# Designing a minibinder for a SnoaL-like protein

A phenylalanine on one of the target's helices lies among hydrophobic side chains, close to a proline-rich loop. This site belongs to a SnoaL-like domain-containing protein from Actinomycetes, and the binder is an 89-residue miniprotein.

Target sequence: MSRADQIRAAVVAYVDSFNRRDRDSFLGLFADGVVQIDPVGSPPNVGRDALAAFWDNLYAQTEAVDFRIVDLFVTGDEAALLFHITQLTEGGATEVDGIDVFRVDEAGRISMVHGYSDADHVKQRGGGR

Starting binder: MPFDEDEFEREFRRKMDELLRRYEASDDEEEKIRIGFEFLYLVQYFHSRLYSYLGGDDAPPEEDKERLKRRWLELNVEYFRRFPPFPFI

Structure prediction before any mutation:
């Protein structure tokens, strides 16, 4: 397996963990000292415990997530993911177009995640369709 | 400086209540989405402060860590019911 294939596999697994609502798979993807900044402009969150809380906050109010890879670029030890997310809640749906950038360590674990999103790329829909 | 749970929670509530007031007063859908991002940034700010404490040199005992984590989730759920949630992905 090439280094690029290893990095691609890590990003695909990250996306799949949300689609399957698989908390253990999600947490298992990260290096011990992972640094998350999401969205960029917010303070860093460091370590798997902080990411576990991040996950738990998401799913406390979320019925389902459809997390789609629009495109994926792998270069060096990093990947840039262009994504489209639909988040379903009791109150309706939120759609986000955004970018996540990842760094992957030599063990194939995600050591950095930076999320790029803004208000211009969010749509909210009221109840149902 | 020691982490003060009561101050943390009061400050969070004060800032969130201000955002919620602005959100509820707005008739502009684009403005509401922007306030939703302010909500997201504010939650991330307090999340980072709490988890820096929990993972730092002055971290509390394990049972207190678990209590604080549960309390933090409860506080967020209280506000998520009144704001449309944004994904933290």
């Amino acid at each position: 397996m090439s280094r690029a294939d290893q990095i691609r596999a890590a990003v695909v697994a990250y996306v799949d963990s949300f689609n399957r609502r698989d908390r253990d798979s999600f947490l298992g993807l990260f290096a011990d000292g992972v640094v998350q900044i999401d969205p960029v402009g917010s303070p860093p969150n460091v370590g798997r415990d902080a990411l576990a809380a991040f996950w738990d906050n998401l799913y406390a109010q979320t019925e389902a997530v459809d997390f789609r890879i629009v495109d994926l670029f792998v270069t060096g030890d990093e990947a840039a993911l262009l994504f489209h997310i639909t988040q379903l809640t009791e109150g309706g749906a939120t759609e986000v177009d955004g970018i996540d950038v990842f760094r992957v360590d030599e063990a194939g674990r995600i050591s950095m995640v930076h999320g790029y999103s803004d208000a211009d790329h969010v749509k909210q829909r009221g109840g149902g369709r | 400086m020691p982490f003060d749970e009561d101050e943390f929670e009061r400050e969070f509530r004060r800032k969130m209540d201000e955002l919620l007031r602005r959100y509820e007063a707005s008739d502009d859908e684009e403005e509401k989405i922007r306030i939703g991002f302010e909500f997201l940034y504010l939650v991330q700010y307090f999340h980072s402060r709490l988890y820096s404490y929990l993972g730092g040199d002055d971290a509390p005992p394990e049972e207190d860590k678990e209590r604080l984590k549960r309390r933090w989730l409860e506080l967020n759920v209280e506000y998520f019911r009144r704001f449309p949630p944004f994904p933290f992905i």

Every structure and outcome here is a computer prediction, with nothing measured at the bench.

Initially, the binder's second helix runs along the target's Asp38 to Pro44 loop and reaches that phenylalanine, Phe54. Its third helix meets target Asp49, Asn57 and Gln61, while its C-terminal tail touches a hydrophobic pocket. Each candidate is compared with the best design so far.

## Isoleucine 89 to phenylalanine

Changing the binder's last residue, isoleucine 89, to phenylalanine is computed to be neutral. The ring keeps the contacts with target Phe18, Leu58 and Ile85 and trades Phe67 for Val65. One hydrophobic group apparently substitutes for another, and isoleucine stays.

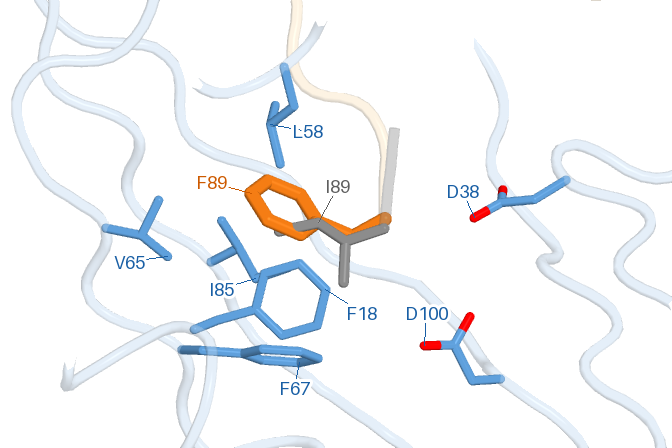
Isoleucine 89 to phenylalanine near target Phe18, Leu58 and Ile85, with the old side chain gray, the new one orange and target residues blue. Each close-up shows one of several predicted models, with close polar atoms joined by dashes; the text follows the consensus of the predictions, so the two can differ.

## Proline 87 to tyrosine

In the binder's tail, proline 87 to tyrosine is computed to be favorable and is carried forward. Proline rests against target Ile85, Gln87 and Val96, whereas tyrosine only grazes Gln87, so its own contacts do not explain the gain. Removing proline's backbone constraint may let the tail resettle: binder Phe88 gains target Ile85, and binder Ile89 leaves Phe18, Leu58 and Phe67 for Asp38.

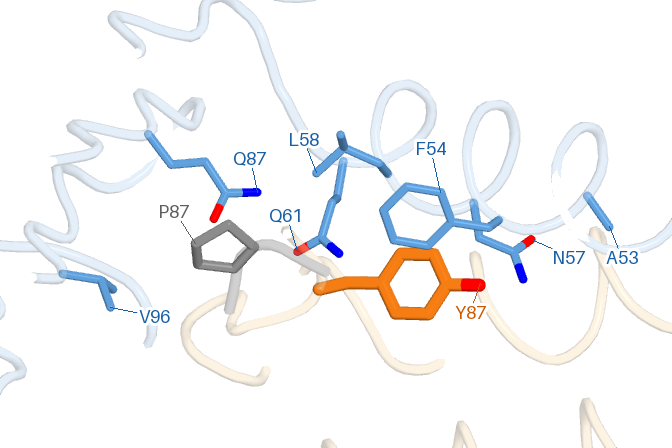
Proline 87 to tyrosine, with target Phe54, Gln87 and Val96.

## Phenylalanine 80 to isoleucine

Phenylalanine 80 to isoleucine, on the binder's third helix, is computed to be unfavorable. The ring spans target Asn57 and Gln61, but isoleucine reaches only Gln61. A broad, flat side chain probably covers this helix surface better, so phenylalanine remains.

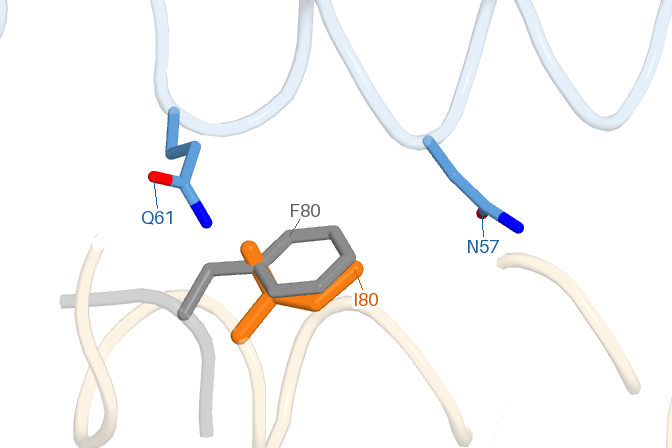
Phenylalanine 80 to isoleucine beside target Asn57 and Gln61.

## Tyrosine 51 to isoleucine

On the second helix, tyrosine 51 to isoleucine is computed to be unfavorable and is dropped. Tyrosine lies across target Asp49, Ala50 and Ala53, while isoleucine touches just Ala50. Alanines leave a shallow surface that a ring seems better shaped to cover.

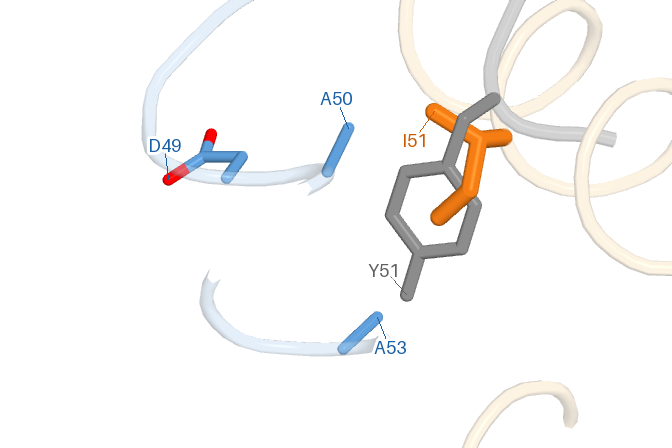
Tyrosine 51 to isoleucine, facing target Asp49, Ala50 and Ala53.

## Tyrosine 87 to phenylalanine

Taking the tail's tyrosine 87 to phenylalanine is computed to be unfavorable. Instead of grazing target Gln87, the ring settles against Phe54, Asn57, Leu58 and Gln61. However, binder Phe88 loses target Ile85, and binder Ile89 loses Asp38. Without its hydroxyl, the ring may favor a hydrophobic spot at its neighbors' expense. Tyrosine stays.

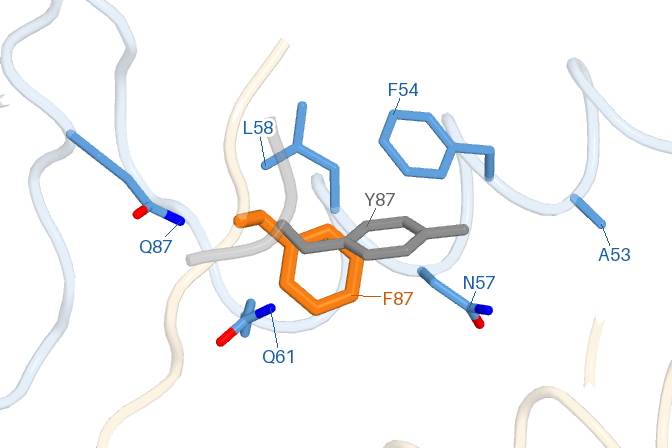
Tyrosine 87 to phenylalanine, with target Phe54, Asn57, Leu58 and Gln61.

## Phenylalanine 86 to tyrosine

The neighboring change, phenylalanine 86 to tyrosine, is computed to be favorable and joins Tyr87 in the best design so far. Phenylalanine hardly meets target Gln87. Tyrosine packs against target Phe54, Asn57, Leu58 and Gln61, with backbone hydrogen bonds to Gln61 and Gln87, and binder Phe88 adds a backbone bond to Gln87. A polar-tipped ring plausibly suits this partly polar edge, although the new bonds involve backbone and cannot simply be credited to the hydroxyl.

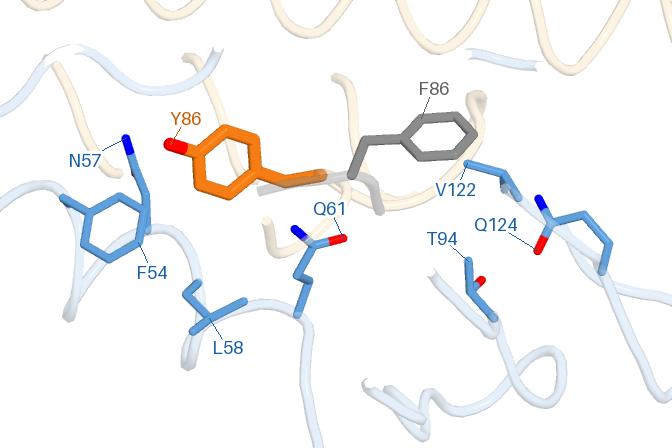
Phenylalanine 86 to tyrosine among target Phe54, Asn57, Leu58 and Gln61.

## Arginine 81 to lysine

For arginine 81 to lysine, on the third helix, the computed effect is neutral. Neither side chain holds a lasting contact with the target, and both are positively charged. Arginine is retained.

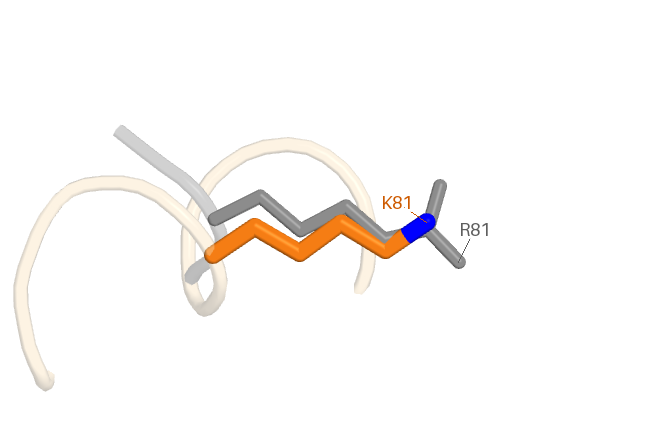
Arginine 81 to lysine, with no target residue close enough to show.

## Phenylalanine 39 to leucine

Phenylalanine 39 to leucine, in the second helix, is computed to be unfavorable and is discarded. Neither residue steadily touches the target, yet binder Tyr86 loses its hold on target Asn57 and Gln61. The ring may support the tail from within the binder, though the contacts do not establish this.

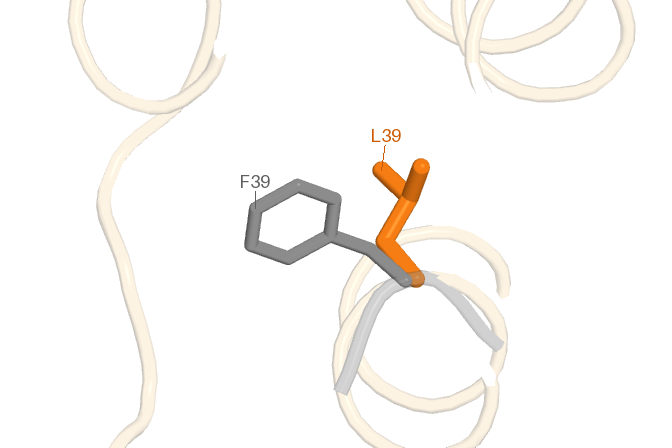
Phenylalanine 39 to leucine, with no target residue near enough to draw.

## Histidine 47 to asparagine

Replacing histidine 47 with asparagine, also in the second helix, is computed to be favorable and is kept. Histidine leans on target Asn45 and Ala53 and hydrogen-bonds to the Ala50 backbone. Asparagine preserves that bond and forms another with Asn45.

Nearby, binder Gln44 gains a hydrogen bond to target Gln36, binder Ser48 gains a backbone bond to Asn45, and binder Tyr45 meets Pro43. The compact amide probably lets the helix seat more closely, outweighing binder Leu73's lost contact with target Asn57.

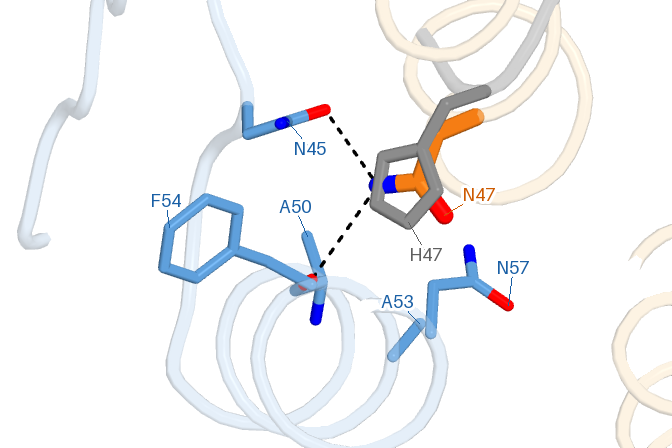
Histidine 47 to asparagine beside target Asn45, Ala50 and Ala53.

## Proline 84 to asparagine

Near the start of the tail, proline 84 to asparagine is computed to be unfavorable. Proline only brushes target Gln61, whereas asparagine hydrogen-bonds to Thr89, touches Gly91 and makes a backbone bond to Gln124. Meanwhile, binder Tyr86 loses target Asn57 and its bond to Gln61, and binder Phe80 loses Ala60. Proline stays, its rigidity perhaps helping to position those residues.

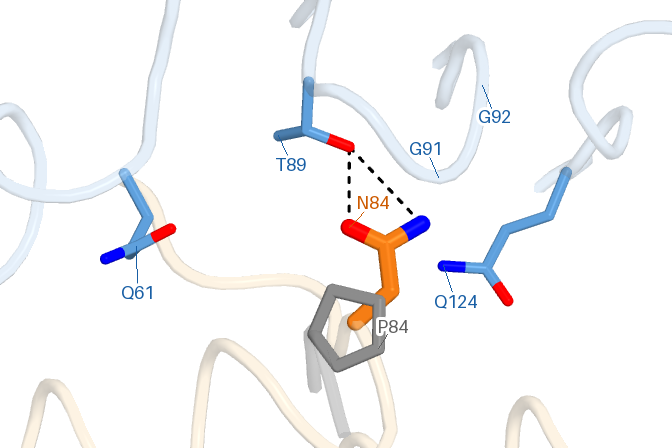
Proline 84 to asparagine, with target Gln61, Thr89, Gly91 and Gln124.

## Arginine 81 to lysine, with Asn47 present

With Asn47 now in the binder, arginine 81 to lysine is again computed to make no appreciable difference. Neither residue engages the target steadily, and the design is left as it is.

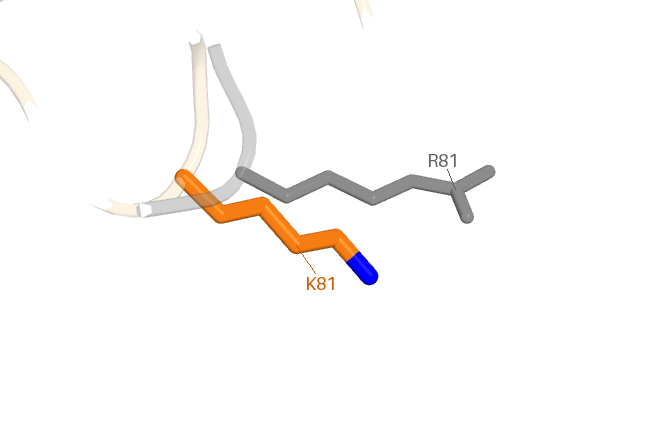
Arginine 81 to lysine, without any target residue in drawing range.

## Leucine 40 to glutamine

Changing leucine 40 to glutamine on the second helix is computed to be unfavorable. Leucine rests on target Pro39, while glutamine finds no stable partner. Binder Tyr41 also loses target Gly41 and its bond to the Val40 backbone. Proline's nonpolar ring likely needs a hydrophobic partner, and new pocket contacts from binder Ile89 do not compensate. Leucine remains.

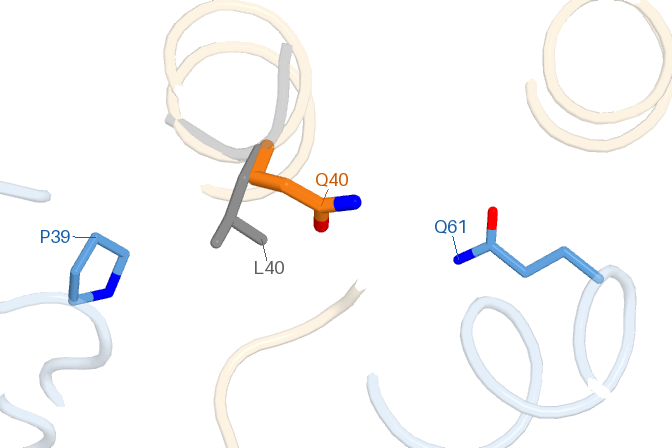
Leucine 40 to glutamine, with target Pro39 and Gln61.

## Phenylalanine 88 to proline

The tail change phenylalanine 88 to proline is computed to be unfavorable and is set aside. By now the ring sits among target Phe18, Phe54, Leu58, Val65, Phe67 and Ile85, with a backbone bond to Gln87. Proline merely skims Asp38, Phe54 and Ser117. It is presumably too short to fill the pocket, and it lacks a backbone NH to donate.

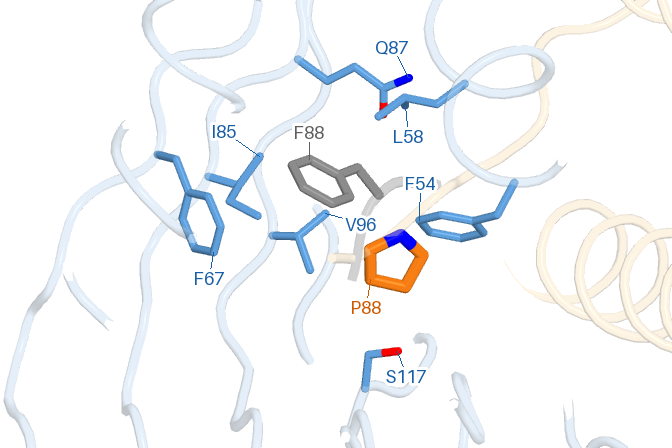
Phenylalanine 88 to proline near target Phe54, Leu58, Phe67 and Ile85.

## Tyrosine 51 to isoleucine, with Asn47 and Tyr86 present

In this background, tyrosine 51 to isoleucine is computed to be strongly unfavorable. Coverage of target Asp49 and Ala53 again disappears, leaving Ala50, and binder Asn47 now loses its bond to the Ala50 backbone. Tyrosine stays, and may help hold that polar contact in place from one helical turn away.

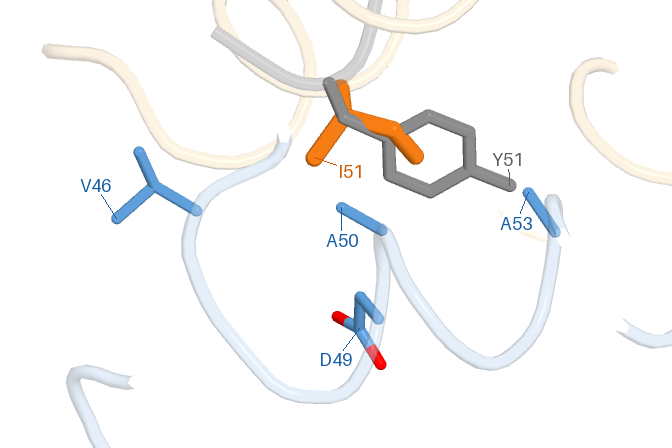
Tyrosine 51 to isoleucine against target Asp49, Ala50 and Ala53.

## Glutamine 44 to tyrosine

Glutamine 44 to tyrosine, midway along the second helix, is computed to be highly unfavorable and is rejected. Hydrogen bonds to target Gln36 and the Asp38 backbone give way to packing against Ser42, Pro43 and Phe54. The whole binder shifts, with its Leu40 and Tyr41 both losing target Pro39. The ring seems too bulky for a spot suited to a slender amide.

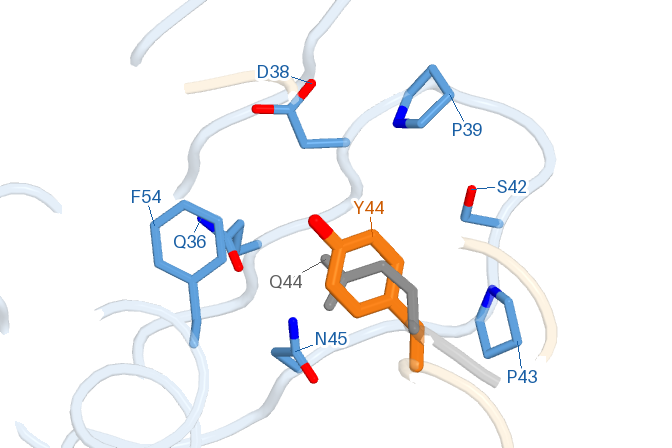
Glutamine 44 to tyrosine, with target Gln36, Asp38, Pro43 and Phe54.

## Valine 43 to isoleucine

One position earlier, valine 43 to isoleucine is computed to be essentially neutral. Both residues make only glancing contact with target Asn57, so the extra carbon appears to add little. Valine is kept.

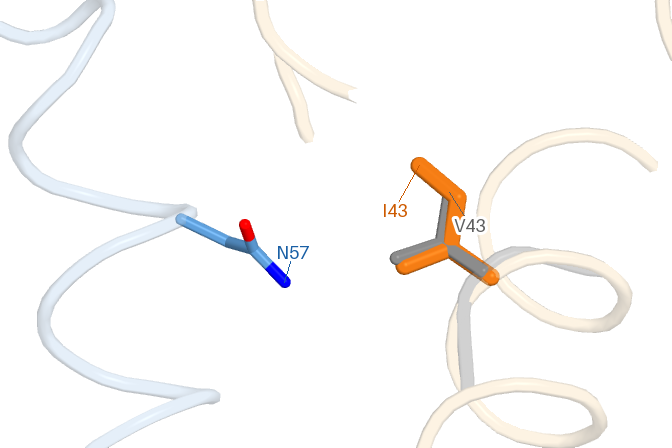
Valine 43 to isoleucine next to target Asn57.

## Valine 43 to tyrosine

At the same position, valine 43 to tyrosine is computed to be unfavorable. Tyrosine turns the glancing contact with target Asn57 into packing and a hydrogen bond. However, binder Gln44 swaps its bond to target Gln36 for one to Asn45, and binder Asn47 loses the Ala50 backbone. The larger residue may nudge the helix out of alignment, and valine remains.

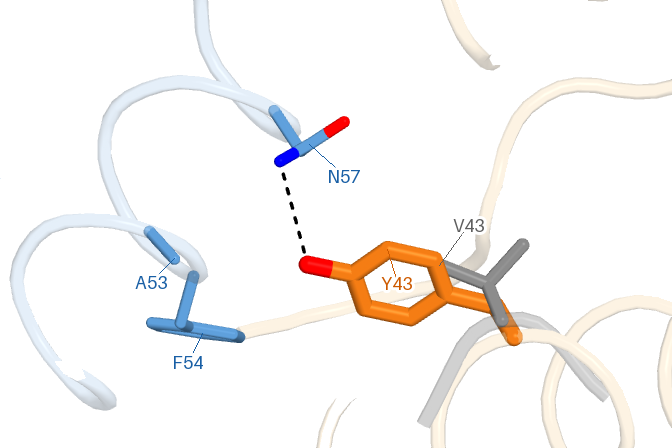
Valine 43 to tyrosine near target Ala53, Phe54 and Asn57.

## Asparagine 47 to tyrosine

A strongly unfavorable result is computed for asparagine 47 to tyrosine, which is not adopted. The ring keeps the bond to the target's Ala50 backbone and packs against Asn45, Ala50 and Ala53, but forfeits the hydrogen bond to Asn45. The contacts that binder Gln44, Tyr45 and Ser48 gained with asparagine vanish too. Together with histidine, this suggests that rings crowd the position.

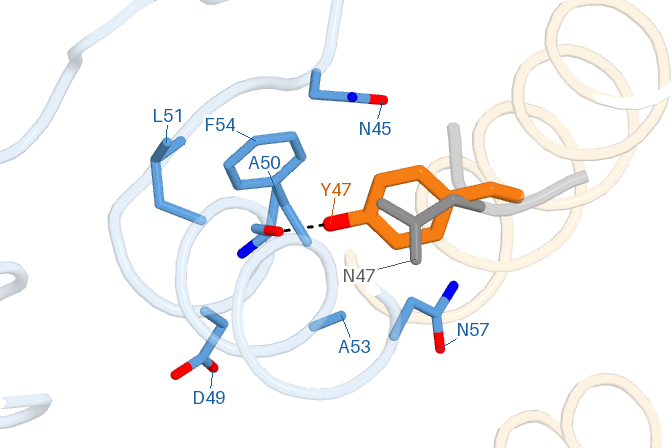
Asparagine 47 to tyrosine among target Asn45, Ala50 and Ala53.

## Serine 48 to glutamine

Lengthening serine 48 to glutamine on the second helix is computed to be unfavorable, so serine stays. Glutamine still touches target Pro43 but gives up serine's hydrogen bonds with Pro44 and Asn45. Binder Gln44 also loses target Gln36, and binder Asn47 loses the Ala50 backbone. A short side chain probably permits the close approach these bonds need.

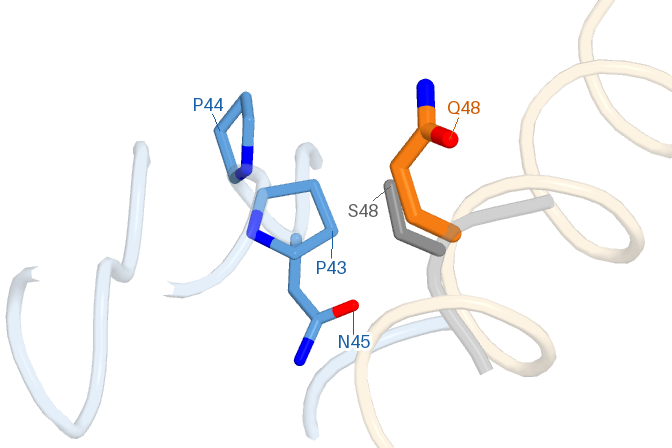
Serine 48 to glutamine beside target Pro43, Pro44 and Asn45.

## The resulting design and what the target favors

The best design overall combines proline 87 to tyrosine, phenylalanine 86 to tyrosine and histidine 47 to asparagine. It is computed to be far more favorable than the start, with a confidently predicted interface.

Final binder: MPFDEDEFEREFRRKMDELLRRYEASDDEEEKIRIGFEFLYLVQYFNSRLYSYLGGDDAPPEEDKERLKRRWLELNVEYFRRFPPYYFI

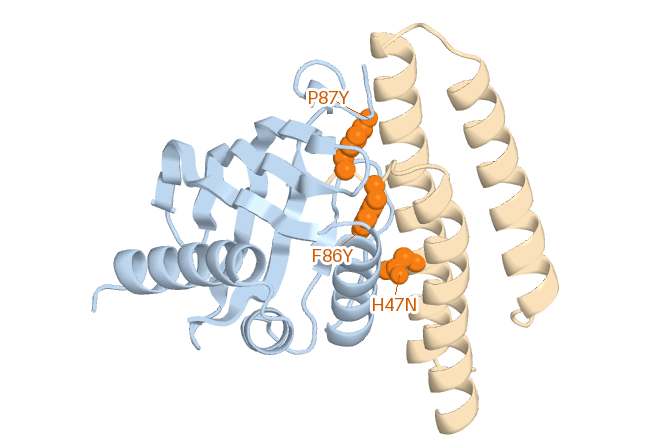
The final complex, with the target pale blue, the binder pale orange and side chains that differ from the start as orange spheres.

Along the binder's second helix, the predictions favor compact polar residues flanked by nonpolar packing. Gln44, Asn47 and Ser48 hydrogen-bond to target Gln36, Asn45 and nearby backbone. Binder Leu40 supplies a hydrophobic partner for target Pro39, while binder Tyr51 and Phe80 lay rings across the target's helix. Binder Ile33 and Phe37 against target Ala119 and Val122, and binder Lys69's salt bridge to target Asp49, persist but are untested.

In the tail, the predictions favor Phe88 in the hydrophobic pocket, with tyrosines before it. In the final model, binder Tyr86 lies against target Asn57 and Gln61, and binder Tyr87 touches target Thr94 and Val122 and hydrogen-bonds to Gln124.

The predictions discourage tyrosine at binder positions 43, 44 and 47, a longer side chain at 48, a polar one at 40, and loss of the rings at 51, 80 and 88. They also favor retaining binder Phe39 and Pro84 despite little direct contact. Above all, they favor changes that preserve the helix's hydrogen bonds and the tail's seating, since new contacts often fail to make up for disturbing either.